# A nanobody against a Mucoromycota ADP-ribose 1''-phosphate phosphatase

Target phosphatase: MPFEFEEIQGDLFRDPEPTDSLAHCVSEDLSMNKGIATLFNRAFGQVSHLRSQRCGPGEVAYLTVPGTDPPRHIFYLITKQRYFHKPTRDNFASALRNLRRLCEELGVTSLAVPRIGSGMDRLPKEWVERQIMLAFDGWEGRMRMYYLE

Starting nanobody: QVQLVETGGGLVQPGGSLRLSCTASGFTFSEYYMNWVRQAPGKGLEWLSGIGPDLGYTSYADSVKGRFTISRDNAKNTLYLQMNSLQPDDTAVYFCARNGGTRGRDPFSALDYWGQGTQVTVSS

Backbone model:
């Protein structure tokens, strides 16, 4: 089955399926004090555990949350060193490849994400979508990108 | 040393209500996703509900949705489970458990510290 990607107008913290894993971009310092990262921190917390994973730019930290079978995972793509930096294109692309690999390792087949790479990170939307399609080419799952208007 | 201590269990009649409490110590309670899990006599573990650091981020198993309410008071380092409309098959030991993050695909392997449990018995 090919990788399925779609954009959905909706609330990332309400509208995904209960079994959808979540992913978003953060800095290595895990400050999560701006943008949608503040909502992830309020929802799931555990910054000390995330820091213990010692992920740097291009890598992915994650939490596992019970309540479904298989369990839901929350992925933190480390795309920059400090919260006030911008990600490099190489680090963003590397983080997506590492996310794909983790999804296969953990048995994840459905992801819900915000508009990653845009906003404060200022990566072009079309380039971000191309990198998603490249990293997830051949992955037997779906990604839904949620946005609010 | 992380500790979780459940209280509030007991004997209740069918249709009744109980409120369980879990007092946490040895860690920054307000930073952790917290859970309730139960084990009925002779059965495996059943996850019931979870709550993030922010009170608006809760989830429930279908078996308890609408009857049980998870909440927390971060100032008192206490997790709560309000249980309404209790039935005999809710009889179990109820555990408070802390989410530890990552460690594989088993939903219960994500729970790193558990309380010793409190017995809830629903009987006439």
């Amino acid at each position: 089955m090919p990788f399925e990607f779609e954009e959905i107008q909706g609330d990332l913290f309400r509208d995904p399926e209960p079994t959808d894993s979540l992913a978003h971009c953060v800095s290595e310092d895990l400050s999560m004090n701006k943008g949608i990262a503040t909502l992830f921190n309020r929802a799931f917390g555990q910054v000390s555990h995330l820091r213990s994973q010692r992920c740097g730019p291009g890598e992915v930290a994650y939490l596992t949350v019970p309540g479904t079978d298989p369990p839901r995972h929350i992925f933190y793509l480390i795309t920059k060193q400090r919260y006030f930096h911008k990600p490099t294109r190489d680090n963003f692309a590397s983080a997506l490849r590492n996310l794909r690999r983790l999804c296969e390792e953990l048995g994840v087949t459905s992801l819900a994400v915000p508009r990653i790479g845009s906003g404060m990170d200022r990566l072009p939307k079309e380039w971000v979508e191309r990198q998603i399609m490249l990293a997830f080419d051949g992955w037997e799952g779906r990604m839904r990108m949620y946005y609010l208007e | 040393q992380v500790q979780l201590v459940e209280t509030g269990g007991g004997l209740v009649q069918p249709g009744g209500s109980l409120r369980l409490s879990c007092t946490a110590s040895g860690f920054t309670f307000s930073e952790y996703y917290m859970n309730w899990v139960r084990q009925a006599p002779g059965k495996g573990l059943e996850w019931l509900s979870g709550i993030g650091p922010d009170l608006g981020y809760t989830s429930y198993a279908d078996s308890v949705k609408g009857r049980f309410t998870i909440s927390r008071d971060n100032a008192k380092n206490t997790l709560y489970l309000q249980m309404n409309s209790l039935q005999p098959d809710d009889t179990a030991v109820y555990f408070c458990a802390r989410n530890g993050g990552t460690r594989g695909r088993d939903p219960f392997s994500a729970l790193d510290y558990w309380g010793q449990g409190t017995q809830v018995t629903v009987s006439s």

The site ran from the target's helical Arg42, Ala43 and Phe44, past Gln46, to a strand carrying Thr64 and the loop beginning at Pro66. The binder's CDR2 met the helix, CDR1 lay by Gln46, and CDR3 covered the strand and loop. Numbering is sequential along each chain rather than by an antibody scheme.

All structures and effects on binding were computed, not measured. Each step made replacements in the template, the best design up to then.

## CDR3 and CDR1 around target Thr64 and Gln46

Step 1 tested arginine in place of Thr102 and glycine in place of Ala110, and the result was a looser predicted binder than the template. Position 102 remained marginal, while Gly110, lacking alanine's methyl group, no longer rested on target Thr64.

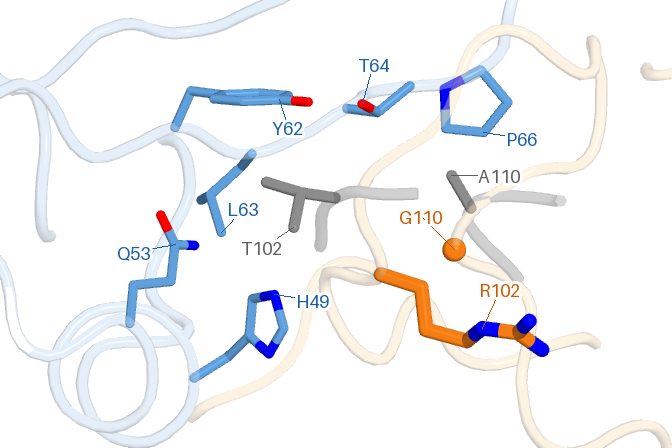
Arg102 and Gly110 near target His49, Tyr62 and Thr64, with old side chains gray, new ones orange and target residues blue. The close-ups each come from a single predicted structure, whose polar contacts are dashed; only those that persist from model to model count as bonds in the text.

In step 2, asparagine in place of Glu31, tyrosine in place of Asn99 and glutamine in place of Gly100 seemed unfavorable to modelled binding. Tyr99 spread across target Thr64 to Pro66, but the backbone hydrogen bonds from positions 31 and 100 to target Gln46 and His49 disappeared, perhaps outweighing that packing.

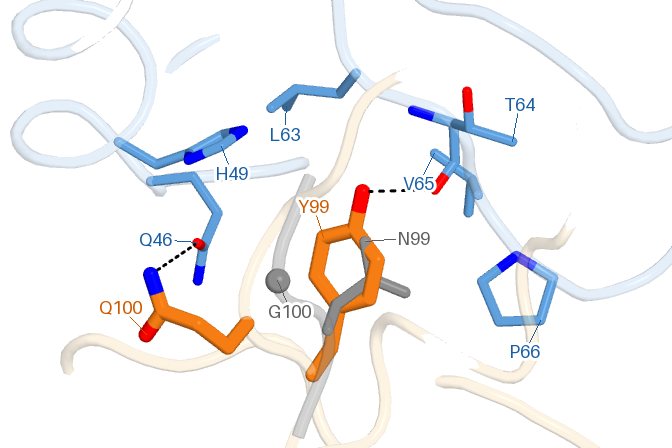
Tyr99 and Gln100 with target Gln46, His49, Thr64 and Pro66.

The step 3 variant, with aspartate in place of Glu31 and isoleucine in place of Thr102, was predicted to lower affinity. Position 31 lost its backbone bond to target Gln46, and isoleucine only grazed target Thr64.

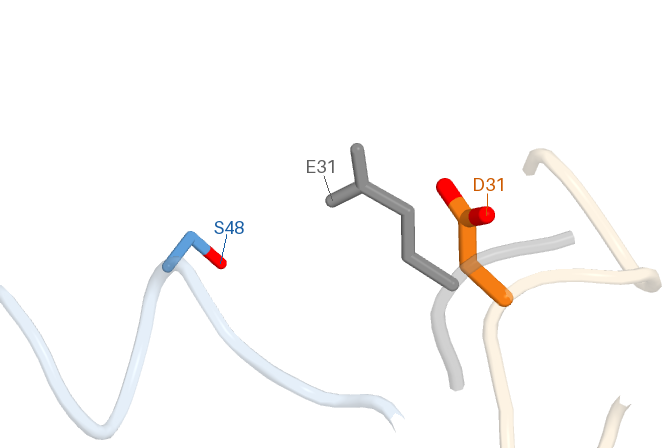
Aspartate in place of Glu31, beside target Ser48.

## CDR2 at the helix, CDR3 along the strand

With asparagine in place of Asp54, threonine in place of Tyr57 and leucine in place of Gly100, the step 4 binder was expected to bind far worse. It could not be placed reliably. The replacements removed both the charge that paired with target Arg42 and the ring that lay against target Phe13 and Ala43.

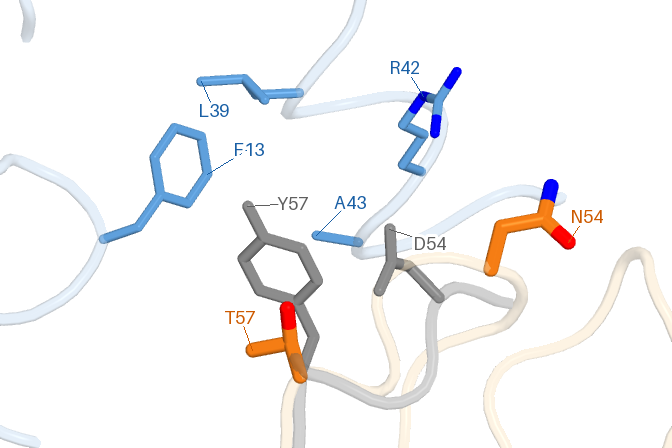
Thr57 and Asn54 with target Phe13, Arg42 and Ala43.

Step 5 examined aspartate in place of Gly52 and glutamine in place of Gly104, and predicted binding was far looser. No dependable pose emerged. Both glycines had only brushed the target, Gly52 at the helix, so there may have been little room for side chains.

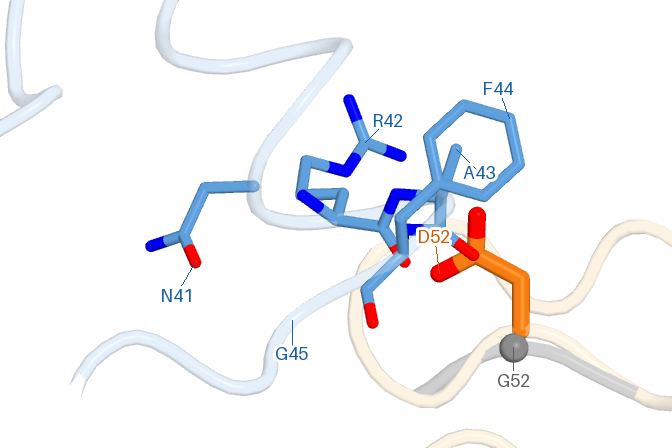
Asp52, laid onto the template's pose, beside target Arg42, Ala43 and Phe44.

Glutamate in place of Asp54, threonine in place of Asn99 and valine in place of Leu111 appeared strongly unfavorable to computed binding in step 6. The pose was uncertain. Though chemically conservative, these replacements altered the reach of side chains that had met target Arg42, Thr64 and Pro66, respectively.

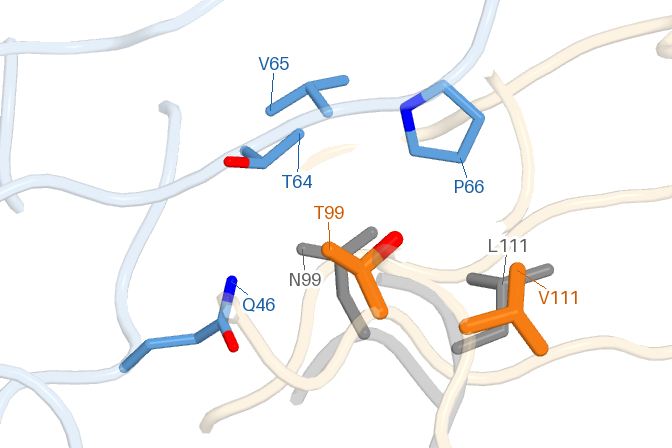
Thr99 and Val111 with target Gln46, Thr64 and Pro66.

Step 7's variant, with isoleucine in place of Tyr33 and phenylalanine in place of Tyr57, was predicted to enhance affinity and became the template. Ile33 kept the packing on target Phe44 and the backbone bond to target Gln46, while the ring at 57 traded target Phe13 for Arg42 and stayed on Ala43. Both replacements shed a hydroxyl, which may have suited the nonpolar surfaces of this helix.

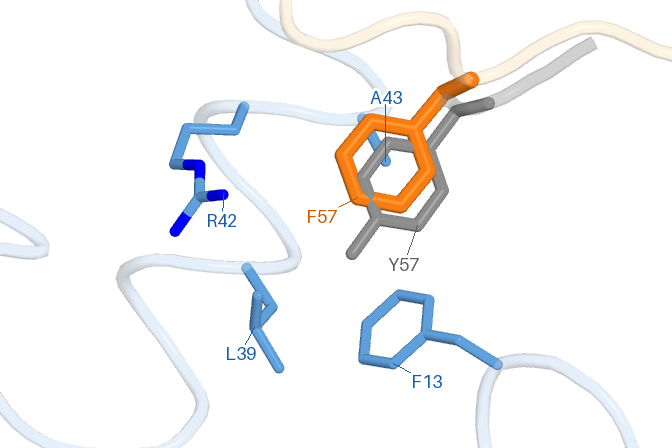
Phenylalanine in place of Tyr57, with target Phe13, Arg42 and Ala43.

With glycine in place of Arg103 and methionine in place of Arg105, the step 8 binder was expected to bind better, and both were carried forward. A salt bridge and a hydrogen bond to target Glu105 were lost. Instead, the Gly103 backbone bonded to target Thr64 and Met105 settled against target Leu106. Glycine's flexibility may have helped the loop approach the strand, and methionine offered leucine a hydrophobic partner.

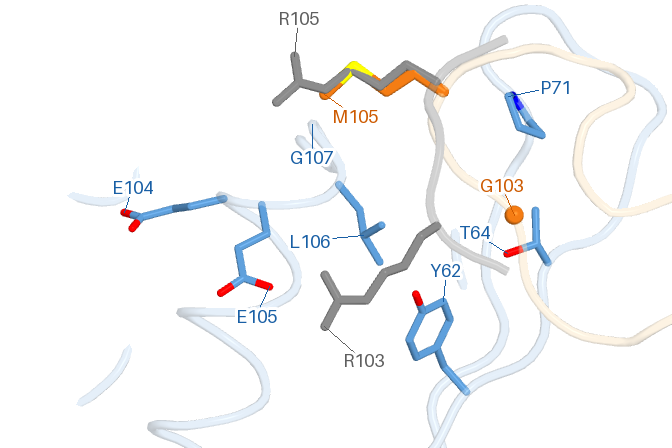
Met105 and Gly103 with target Thr64, Glu105 and Leu106.

Step 9 evaluated tryptophan in place of Asp54 and methionine in place of Gly104, giving a much looser predicted binder. Trp54 still leaned on target Arg42, but without the salt bridge or backbone bond. Met104 reached target Leu106, apparently too little compensation.

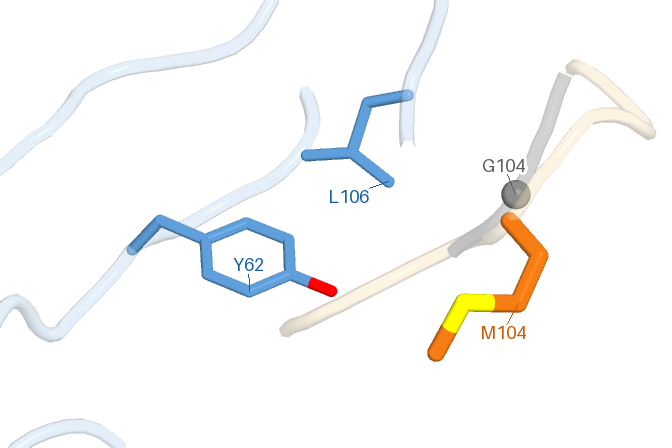
Methionine in place of Gly104, with target Tyr62 and Leu106.

## The polar contacts at target Gln46 and Thr64

In step 10, aspartate in place of Glu31, threonine in place of Tyr32 and serine in place of Ala110 seemed favorable to modelled binding, and all entered the template. Asp31 kept the backbone pairing with target Gln46 and added bonds to the target backbone at Gln46 and Val47, although Thr32 made less contact than tyrosine had. Ser110 preserved the packing on target Thr64 and offered a hydroxyl to its backbone. Asp31 had made no such bonds in step 3, so its value probably depended on its surroundings.

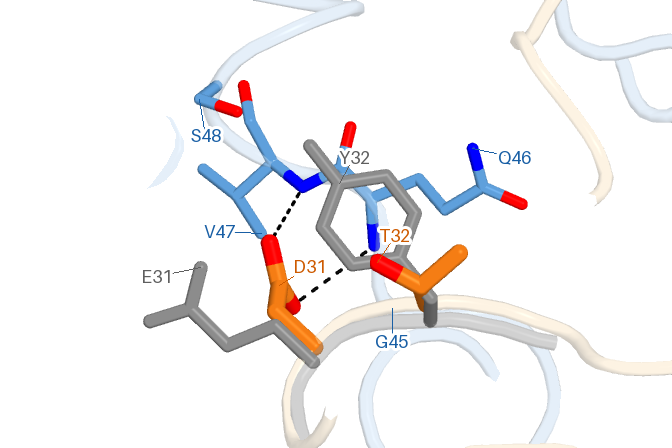
Asp31 and Thr32 with target Gln46, Val47 and Ser48.

The step 11 variant, with proline in place of Asp31, tyrosine in place of Phe57 and methionine in place of Gly100, was predicted to lower affinity sharply. Proline could not supply aspartate's side-chain bonds, and binder Asn99 lost its bonds to target Gln46. Tyr57 bonded to target Arg72 and Met100 lay against target Gln46 and His49, seemingly a poor exchange.

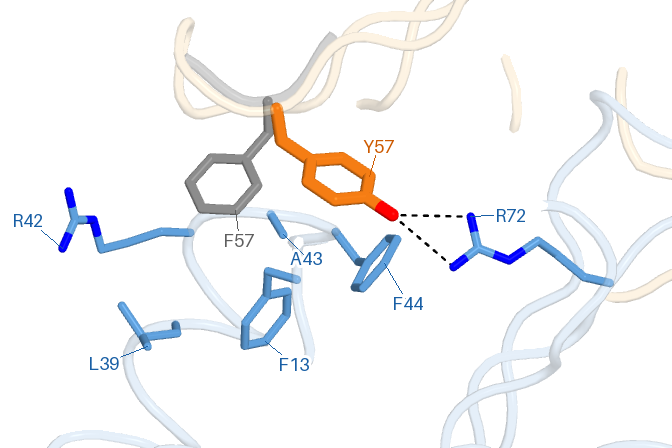
Tyrosine in place of Phe57, with target Ala43, Phe44 and Arg72.

With arginine in place of both Gly104 and Ser110, the step 12 binder was expected to bind far worse. Arg110 stretched along target Thr64 to Pro66 without serine's hydrogen bond, Arg104 scarcely met the target, and binder Met105 left target Leu106. The long, charged side chains may have displaced the loop.

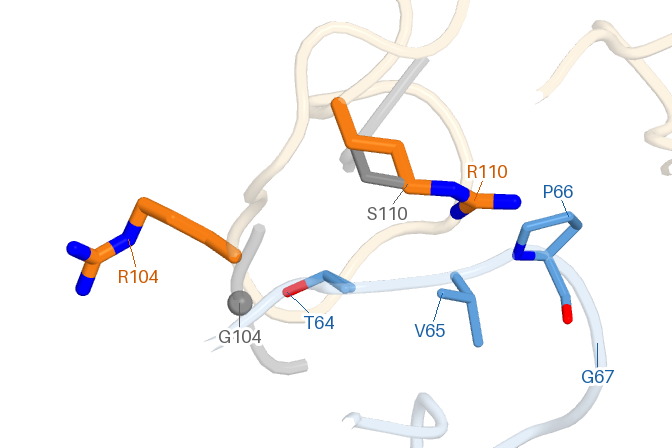
Arg110 and Arg104 with target Thr64, Val65 and Pro66.

Step 13 tested tyrosine in place of Ile33, leucine in place of Gly101 and threonine in place of Gly103, and predicted binding was looser. Both glycines had bonded to target Thr64 through their backbones, and neither successor did, suggesting that the loop's shape relied on glycine. Position 33 also lost its hold on target Gln46.

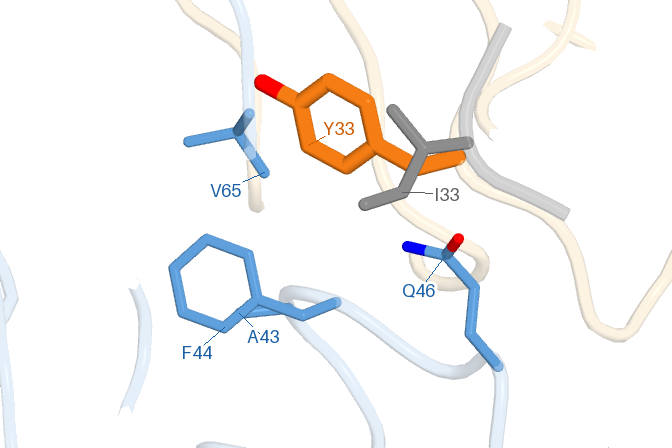
Tyrosine in place of Ile33, with target Phe44, Gln46 and Val65.

Threonine in place of Ile33 and glutamine in place of Gly100 appeared strongly unfavorable to computed binding in step 14. With no trustworthy pose, the cause remained unclear, though threonine offered less hydrophobic surface for target Phe44 than either isoleucine or tyrosine.

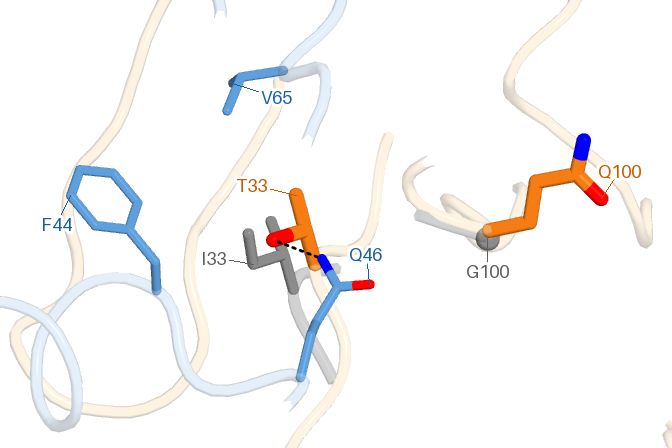
Thr33 and Gln100 with target Phe44, Gln46 and Val65.

Step 15's variant, with isoleucine in place of Asp31 and glutamine in place of Gly52, was predicted to lower affinity greatly. Its placement was unresolved. Isoleucine had no polar side chain for the target backbone at Gln46 and Val47, and position 52 may again have crowded the helix.

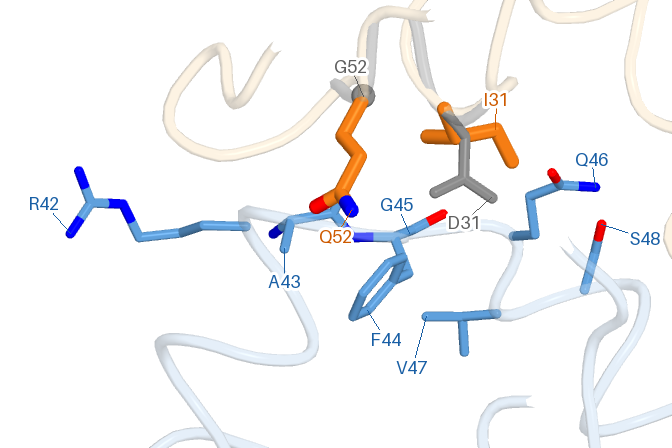
Ile31 and Gln52, laid onto the template's pose, along target Arg42 to Ser48.

## The target's Pro66 loop and helices

With phenylalanine in place of Pro107 and asparagine in place of Leu111, the step 16 binder was expected to bind far worse. No convincing complex formed. Pro107 had rested on target Asp69 and Leu111 on target Pro66, so the pair plausibly cost both loop rigidity and hydrophobic contact.

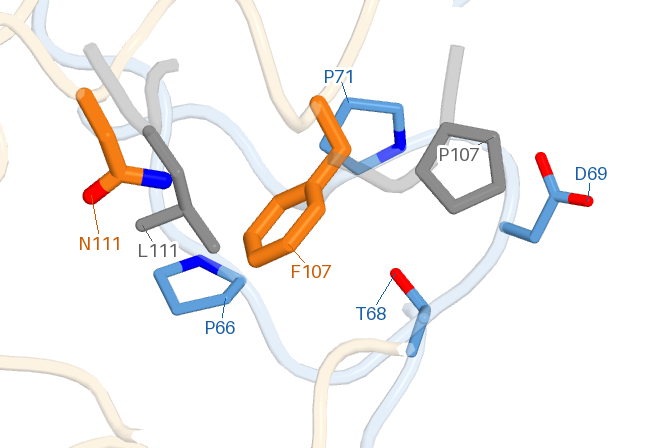
Phe107 and Asn111 with target Pro66, Asp69 and Pro71.

Step 17 examined serine in place of Pro53 and arginine in place of Ser110, yielding a much looser predicted binder. Position 53 exchanged packing on target Phe44 and Gly45 for hydrogen bonds to target Arg42 and Ala43. As in step 12, Arg110 lacked the bond to target Thr64, and binder Phe57 and Met105 lost packing, which cast suspicion on the shared arginine.

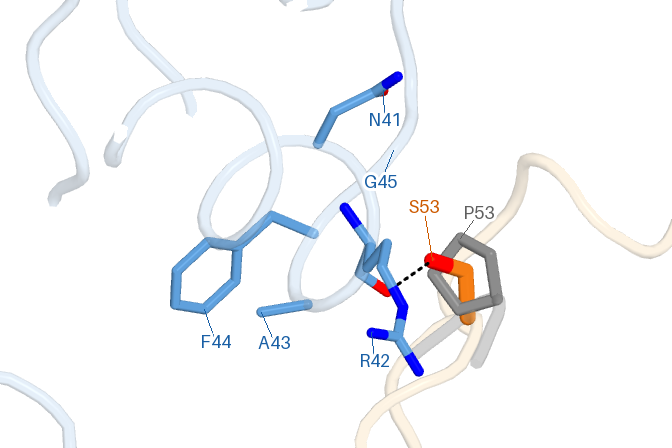
Serine in place of Pro53, along target Asn41 to Gly45.

In step 18, histidine in place of Gly100 and leucine in place of Gly104 seemed unfavorable to modelled binding. His100 lay against target His49, but Leu104 only skimmed target Pro71, and binder Asp31 lost its side-chain bonds to target Gln46 and Val47. Added bulk in CDR3 may have unsettled CDR1.

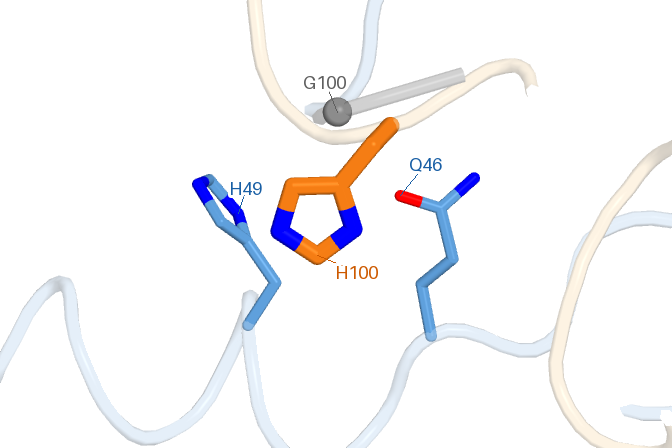
Histidine in place of Gly100, with target Gln46 and His49.

## The whole interface

The best design was that of step 10, which also carried the replacements from steps 7 and 8. Its interface was modelled with confidence, and it was predicted to bind far better than the starting nanobody.

Final nanobody: QVQLVETGGGLVQPGGSLRLSCTASGFTFSDTIMNWVRQAPGKGLEWLSGIGPDLGFTSYADSVKGRFTISRDNAKNTLYLQMNSLQPDDTAVYFCARNGGTGGMDPFSSLDYWGQGTQVTVSS

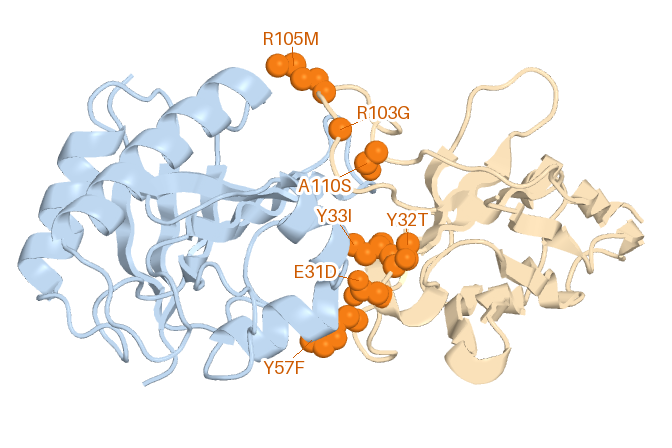
The final complex, with the target pale blue, the binder pale orange and side chains that differ from the start as orange spheres.

No replacement was tested alone, so the preferences at individual positions are inferences. At the target helix, the predictions favored nonpolar packing from binder Ile33, Pro53 and Phe57, with Asp54 supplying a negative charge for target Arg42. Around target Gln46 and Thr64, they favored short polar side chains able to bond to the backbone: binder Asp31, Asn99 and Ser110. Binder Gly101 and Gly103 brought their own backbone to target Thr64, with Thr102 between them against target His49 and Tyr62. Hydrophobic contacts completed the site, with binder Trp47 and Leu111 on target Pro66 and binder Met105 on target Leu106.

The predictions disfavored variants that added side chains at binder glycines 52, 100 or 104, put arginine at 110, or replaced Asp54, Pro107 or Leu111. Above all, they argued against extra bulk gained at the expense of the hydrogen bonds to target Gln46 and Thr64.